Student: The target is an HTH marR-type domain-containing protein from Sphingomonadaceae.

Target sequence: MARKPLRLDQFMPYRLSVAANRVSGAVASAYDRLFALSVPEWRVIAVLAESEGATQNAIGQKTAMDKVTVSRAAISLAGRGLIERSPNPRDGRSHMLSLSREGRNLYRRIAPKALELEADIFSVLSQEDLARFREALDHVARKAAELSGKRD

Starting binder sequence: MEKTKEIFLERAREEFKDSPEEYERIKEDILELFESVKKYGIENPKLREIWYIIADQIGFPEETQEELLQ

Backbone model:
Amino acid sequence: MARKPLRLDQFMPYRLSVAANRVSGAVASAYDRLFALSVPEWRVIAVLAESEGATQNAIGQKTAMDKVTVSRAAISLAGRGLIERSPNPRDGRSHMLSLSREGRNLYRRIAPKALELEADIFSVLSQEDLARFREALDHVARKAAELSGKRD
Amino acid sequence: MEKTKEIFLERAREEFKDSPEEYERIKEDILELFESVKKYGIENPKLREIWYIIADQIGFPEETQEELLQ
Repeated sequence: MARKPLRLDQFMPYRLSVAANRVSGAVASAYDRLFALSVPEWRVIAVLAESEGATQNAIGQKTAMDKVTVSRAAISLAGRGLIERSPNPRDGRSHMLSLSREGRNLYRRIAPKALELEADIFSVLSQEDLARFREALDHVARKAAELSGKRD
Repeated sequence: MEKTKEIFLERAREEFKDSPEEYERIKEDILELFESVKKYGIENPKLREIWYIIADQIGFPEETQEELLQ
């Protein structure tokens, strides 16, 4: 009996990756047009909005971005006056980044648009189907994390 | 500043020794930083922010960052 050949268009990890990339691309296009933000820059802003500040290492861990991608986003945001840097009172070997007043004002404009885009993208699913989809994503993500040995 | 640039590059090589691709990218950022410092001076507040962000990412402790800023 021959093994079943792998076909990418039927391979669920590939399908999931393509869908995720297209959703992220639609969001990225809207953020760039409306706010002149790249995806890395948006992720930095979102992380900083959710916390009282974060080191670049913490931002990288939360966003799954490499160190240089984080620093380049931080440099760009700092140049626009959207973030500030301060000493880390708990660790003198690192510094905290935080949103400036202008950065927090920008975040307040972005968050409603992000929710609007989510609603638009997922409007193709009924409320029931979206709930099932969310649950399925959670189950698959947990199983994948078990197989890789990762924990959050 | 030429000596300070070399110190930044050496530290970056050590910090990114296991990721040559990341090293090449941060090297570009370091070179651009020091060219801007030559042109505009390190007293420029926006250049100081960039200095600190890069210094943090390549692993300099705060005390070293201030010392090198001289």

All structures and outcomes here are model predictions, and none has been tested experimentally.

In the first round, is Glu22→Gln likely to harm binding?

Tutor: No, it is predicted to be beneficial. Glu22, in the binder's second helix, lies against the target's Asp66 and Val68 and hydrogen-bonds to the backbone of Lys67. Gln keeps these contacts and adds a hydrogen bond to the Val68 backbone. It also removes a negative charge beside Asp66, which may help, although the binder's Glu21 now sits near that residue. The Gln22 design becomes the parent sequence.

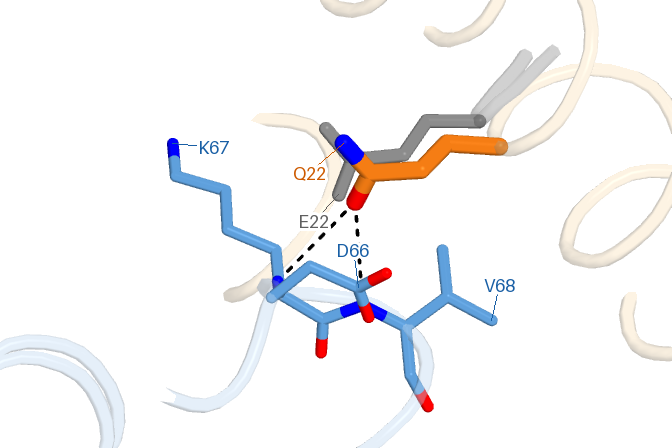
Glu22→Gln beside the target's Asp66, Lys67 and Val68, with the old side chain gray, the new one orange and target residues blue. Dashes in these pictures mark polar contacts in a single prediction; only those that persist from model to model count as bonds in the text.

Student: Does Glu49→Trp reduce the binder's affinity for the target?

Tutor: Yes, predicted affinity decreases. Glu49, in the third helix, only grazes the target's Ala78, Glu84 and Arg85. Trp presses against these and reaches Ile83 and Leu97, but the binder's Lys46 loses its hydrogen bond to the target's Gly79 backbone, and Gln22 loses its bond to Val68. The bulky ring may push the binder out of position.

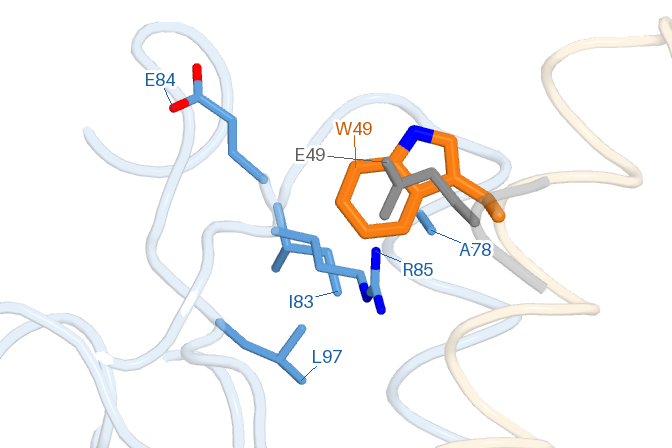
Glu49→Trp with the target's Ala78, Ile83, Glu84, Arg85 and Leu97.

Student: What is the expected outcome of Glu49→Gln?

Tutor: Binding is predicted to be unchanged. Gln drops the charge and settles against the target's Ala78. Elsewhere, the binder's Asp56 and Gln65 gain polar contacts with the target's Arg85, while its Glu62 loses some hold on Ser94 and His95. Removing the charge alone seems insufficient, so Glu49 stays.

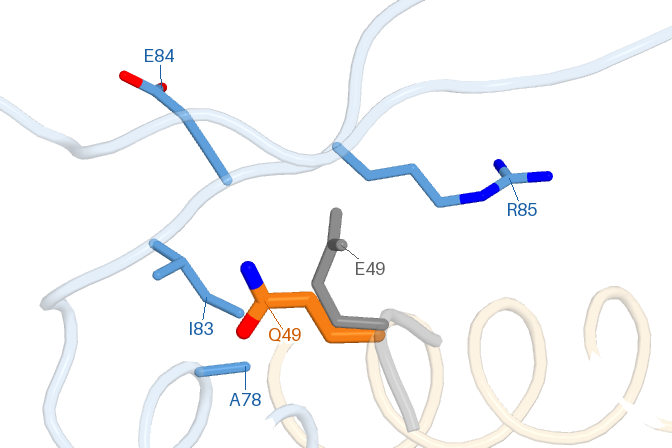
Glu49→Gln with the target's Ala78, Ile83, Glu84 and Arg85.

Student: Is Glu49→Leu likely to be harmful?

Tutor: No, it is predicted to improve binding. Where Glu made only glancing contact, Leu nestles against the target's Ala78, Ile83 and Glu84. The binder's Lys46 keeps its hydrogen bond and now also rests against the target's Gly79. This partly hydrophobic patch seems to suit a side chain greasier than Gln and smaller than Trp. The parent sequence now carries Gln22 and Leu49.

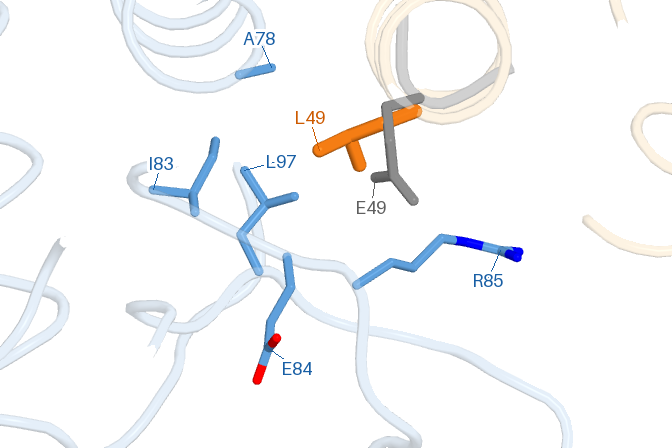
Glu49→Leu with the target's Ala78, Ile83, Glu84, Arg85 and Leu97.

Student: Does Gly59→Asp reduce affinity?

Tutor: Yes, modelled affinity falls. Neither residue at this binder loop position makes steady contact with the target, yet Gln22 loses its hydrogen bonds to the backbone of the target's Lys67 and Val68, and the binder's Gln57 fits less closely against the target's Gln56. Glycine allows backbone angles that other residues strain to adopt, so the loop may need it. Gly59 stays.

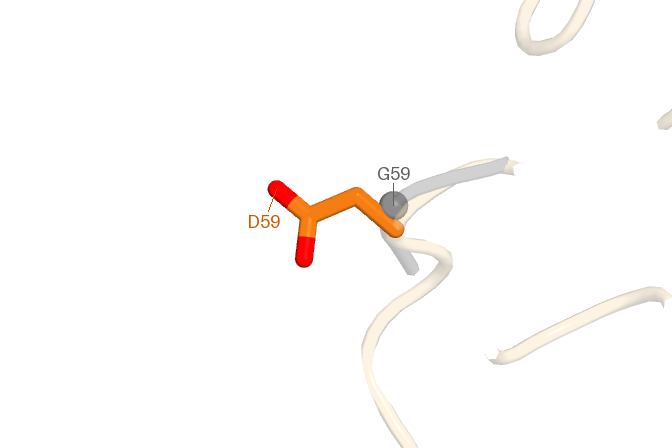
Gly59→Asp, with no target residue close enough to draw.

Student: What should we expect from Ser36→Ala?

Tutor: No change in binding is expected. Ala generally suits a helix, but this position in the binder's second helix has no lasting contact with the target before or after. The parent sequence keeps Ser36.

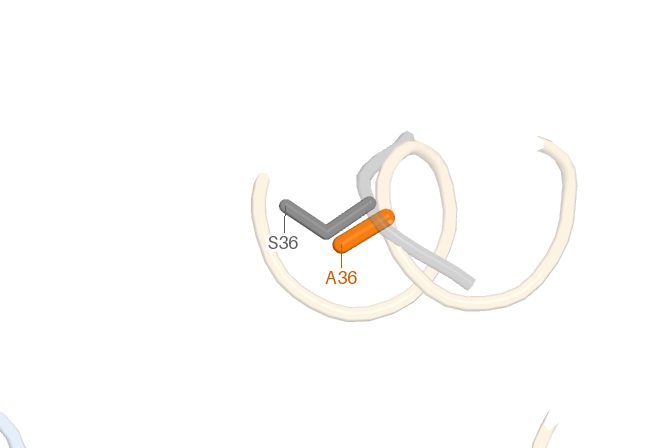
Ser36→Ala, with no target residue within drawing range.

Student: Is Pro61→Asp likely to hurt binding?

Tutor: No, it is likely neutral. Neither side chain engages the target from this binder loop, and proline's rigidity appears dispensable here. The mutation is not carried forward.

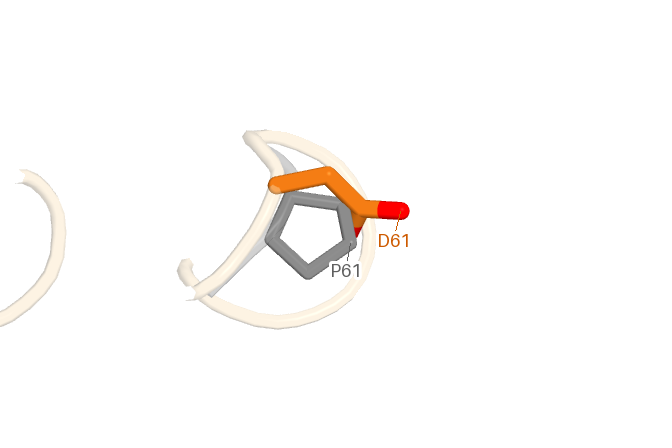
Pro61→Asp, with no target residue near enough to show.

Student: Does Gln57→Glu lower affinity?

Tutor: No, predicted affinity holds steady. Gln57, in the binder's third helix, contacts the target's Gln56, Lys67 and Ser71, hydrogen-bonding to Gln56 and the Lys67 backbone. Glu instead hydrogen-bonds to Ser71, touches Val68 and bonds to Lys67 through its own backbone. The binder's Phe16 and Gln22 lose contacts with Lys67, while Gln22 gains a hydrogen bond to Asp66. The exchanges seem to balance, and Gln57 stays.

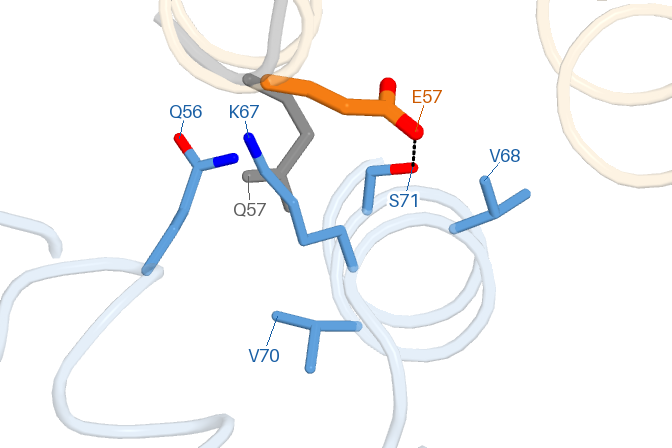
Gln57→Glu with the target's Gln56, Lys67, Val68, Val70 and Ser71.

Student: What is the expected outcome of Glu62→Gln?

Tutor: Modelled binding is about the same. Glu62, in the fourth helix, forms a salt bridge with the target's Arg85, lies along Ser94 and His95, and hydrogen-bonds to His95. Gln replaces the salt bridge with a hydrogen bond, still bonds to His95 and also touches Arg93. The charge appears optional, but the parent sequence is unchanged.

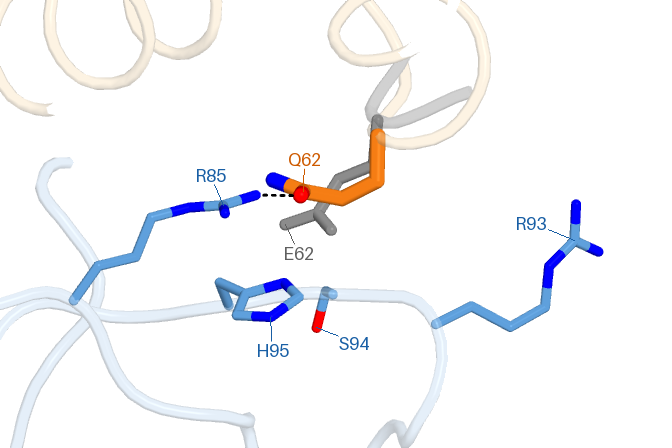
Glu62→Gln with the target's Arg85, Arg93, Ser94 and His95.

Student: Is Glu28→Asp likely to be harmful?

Tutor: No, likely neutral. Glu28, in the second helix, makes a salt bridge with the target's Arg72, which the shorter Asp hardly reaches. The binder's Gln57 also loses its hydrogen bond to the target's Gln56. The binder's Asp29 still pairs with Arg72, which may cushion the loss. Glu28 stays.

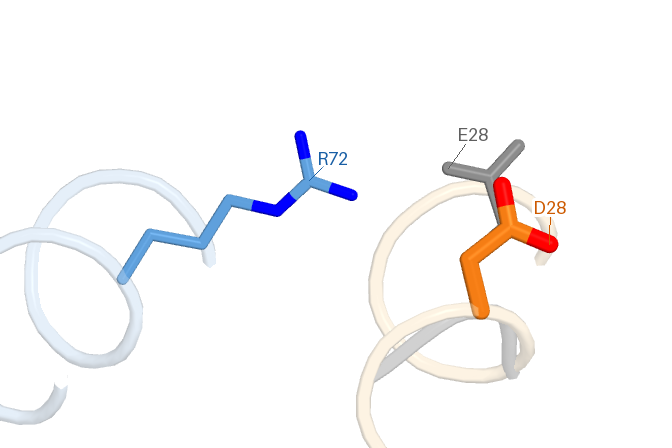
Glu28→Asp with the target's Arg72.

Student: Does Glu62→Tyr reduce affinity?

Tutor: No, computed affinity seems steady. Tyr gives up the salt bridge to the target's Arg85 and the hydrogen bonds to His95, and lies against Arg93, Ser94 and His95. Surface contact from the ring may make up for those polar bonds. With no gain, Glu62 remains.

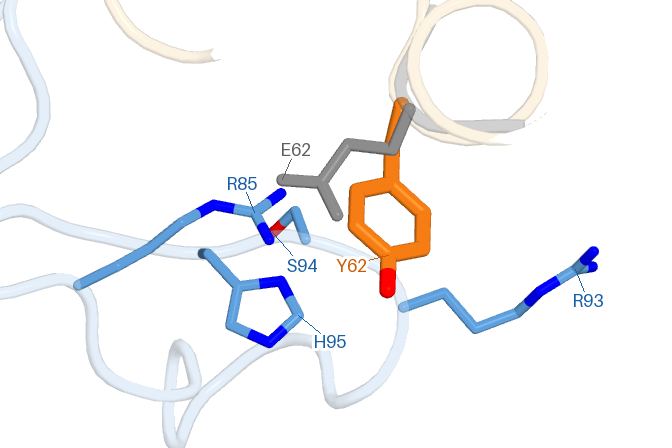
Glu62→Tyr with the target's Arg85, Arg93, Ser94 and His95.

Student: What is expected of Lys38→Glu?

Tutor: The prediction is unchanged binding. This reverses a charge in the binder's second helix, but neither residue has a steady partner on the target, which presumably explains the indifference. The parent sequence keeps Lys38.

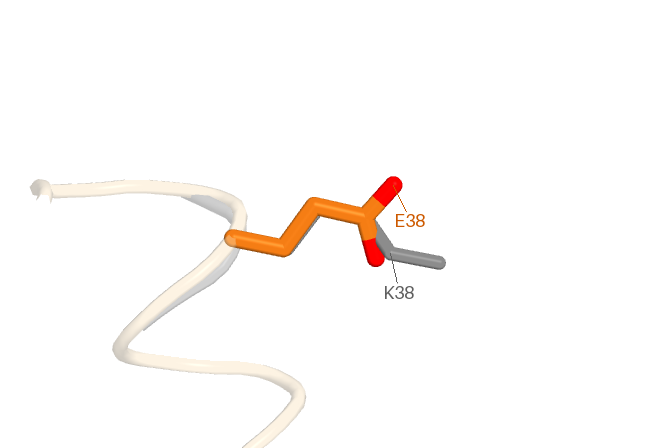
Lys38→Glu, with no target residue close enough to appear.

Student: Is Ile26→Val likely to harm binding?

Tutor: No, it is likely neutral. In the parent sequence, this second-helix Ile only brushes the target's Val68 and Ser71, whereas Val sits against Val68. The binder's Gln22 loses its contact with Asp66 and its hydrogen bonds to the target backbone, while Gln57 gains bonds to Lys67 and Ser71. The interface seems to resettle without net benefit, so Ile26 stays.

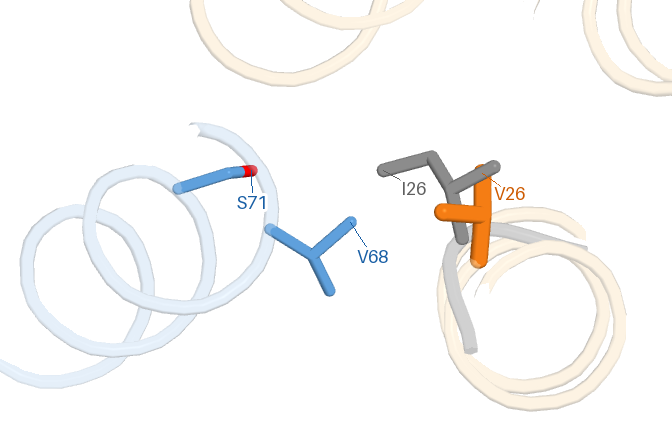
Ile26→Val with the target's Val68 and Ser71.

Student: Does Lys46→Val reduce affinity?

Tutor: Yes, predicted affinity drops sharply. Lys46, in the third helix, rests against the target's Gly79 and hydrogen-bonds to its backbone. With Val, no reliable bound arrangement emerges, so there are no new contacts to compare. Val is short, cannot donate a side-chain hydrogen bond and is less suited to helices, and any of these could matter. Lys46 is retained.

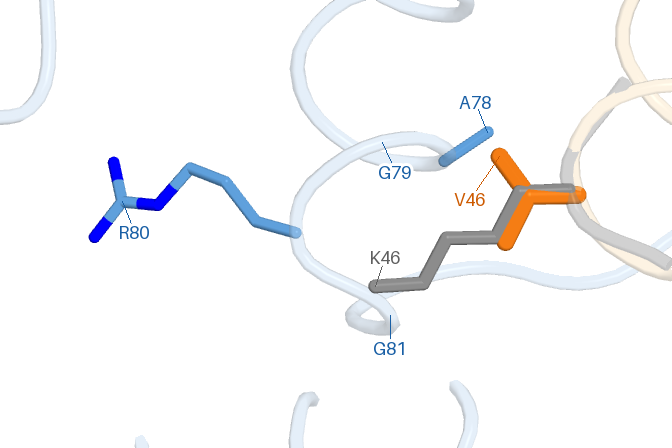
Lys46→Val with the target's Ala78, Gly79, Arg80 and Gly81.

Student: What is the expected outcome of Asp29→Ser?

Tutor: Binding is expected to stay about the same. Asp29, in the second helix, lies against the target's Arg72 and forms a salt bridge with it. Ser offers a hydrogen bond instead, which seems sufficient, perhaps because the binder's Glu28 still supplies a negative charge. Asp29 stays.

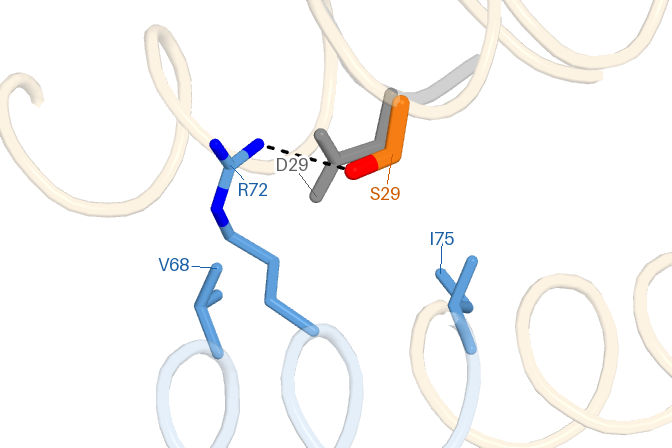
Asp29→Ser with the target's Val68, Arg72 and Ile75.

Student: Is Gln22→Glu likely to be harmful?

Tutor: No, likely neutral. Restoring Glu returns a negative charge beside the target's Asp66 and loses the hydrogen bond to the Val68 backbone, while the bond to Lys67 survives. The contacts do not explain why this costs so little after the first round's gain. Gln22 stays, but its advantage may be modest or depend on the rest of the sequence, which now includes Leu49.

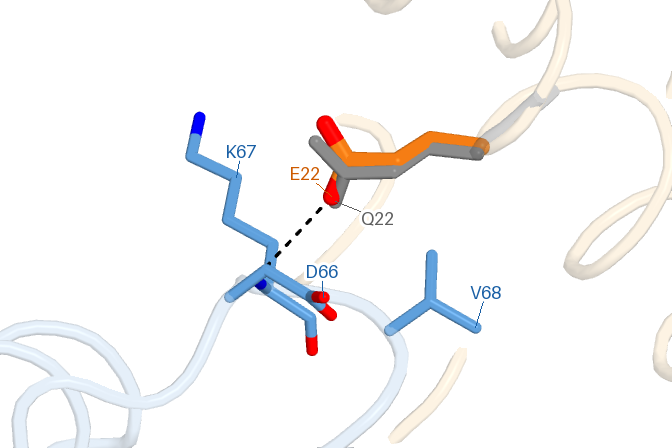
Gln22→Glu with the target's Asp66, Lys67 and Val68.

Student: Does Asp29→Arg reduce affinity?

Tutor: Yes, the predicted loss is large. Arg touches the target's Ile75, but replaces the salt bridge to Arg72 with a positive charge beside it. The binder's Phe16 and Gln22 also lose contacts with the target's Lys67, and Gln22 with Asp66. Since Ser is tolerated, repulsion or added bulk is a likelier cause than the missing salt bridge. The parent sequence keeps Asp29.

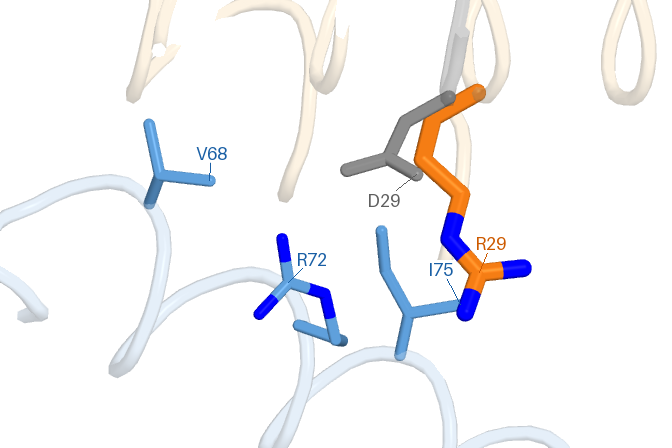
Asp29→Arg with the target's Val68, Arg72 and Ile75.

Student: What should we expect from Gln57→Ser?

Tutor: Predicted binding is unchanged. The short Ser loses Gln's hydrogen bonds and only skims the target's Gln56, Lys67 and Ser71, while the binder's Asp56 gains close contact with Gln56. Despite its many contacts, Gln57 seems to contribute little that is irreplaceable. The mutation is not kept.

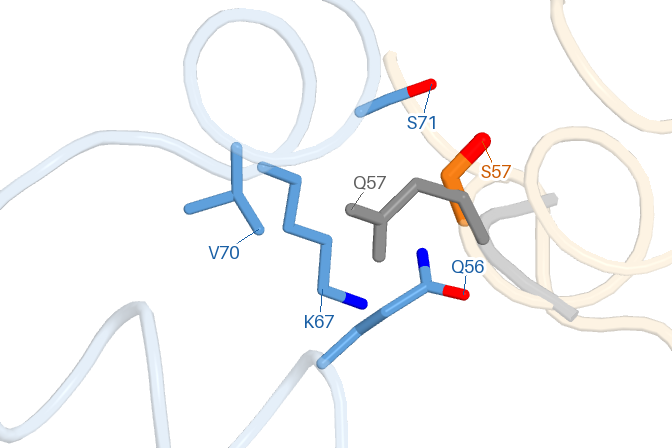
Gln57→Ser with the target's Gln56, Lys67, Val70 and Ser71.

Student: Is Gln57→Asp likely to harm binding?

Tutor: No, it is likely neutral. Asp loses contact with the target's Gln56 but stays against Lys67 and Ser71, hydrogen-bonding to Ser71 and, through its own backbone, to Lys67. The binder's Asp56 again leans against the target's Gln56. This position appears to accept polar side chains of varied length and charge, and Gln57 remains.

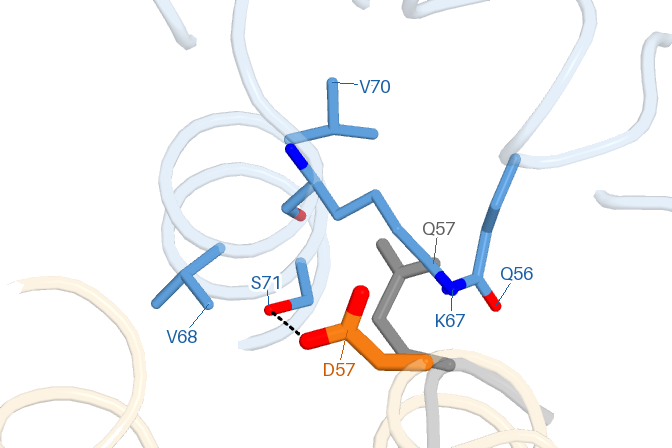
Gln57→Asp with the target's Gln56, Lys67, Val68, Val70 and Ser71.

Student: Which design is best overall?

Tutor: The one carrying Glu22→Gln and Glu49→Leu. It is predicted to bind better than the starting design, and its interface is modelled with confidence.

Final sequence: MEKTKEIFLERAREEFKDSPEQYERIKEDILELFESVKKYGIENPKLRLIWYIIADQIGFPEETQEELLQ

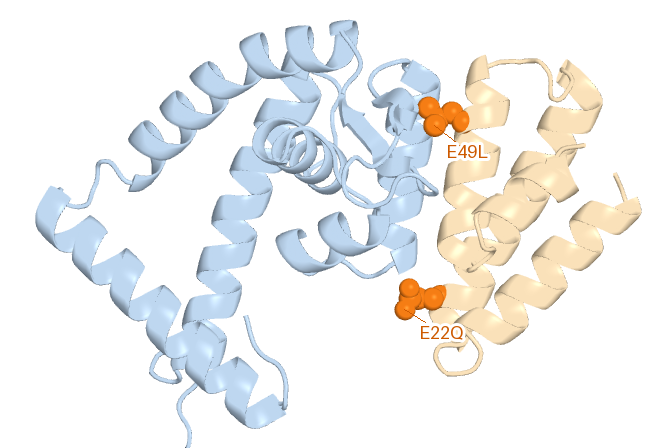
The whole final complex, with the target pale blue, the binder pale orange and the side chains that differ from the start as orange spheres.

Student: So what does this target want from a binder?

Tutor: The predictions favor a medium-sized hydrophobic side chain, Leu, at binder position 49, against the target's Ala78, Ile83 and Glu84, and Lys at 46 to reach the Gly79 backbone. They favor Asp or a small polar residue such as Ser at 29, facing Arg72, and lean toward Gln at 22, beside Asp66, though Glu is tolerated once Leu49 is present.

The modelled interface also rests on the binder's Ile50, Ile53 and Ile54 around the target's Ile75, Phe16 against Lys67 and Val68, and Tyr52 against Arg85. Salt bridges link the binder's Glu15, Arg25 and Glu66 to the target's Lys67, Asp66 and Arg85, respectively. None of these binder positions was mutated, so their importance is inferred from contacts alone.

Binder positions 26, 28, 57 and 62 accept the alternatives tried without predicted gain, as do 36, 38 and 61 away from the interface. The predictions argue most strongly against Val at 46 and Arg at 29, and also against bulky Trp at 49 and Asp in place of the loop's Gly59.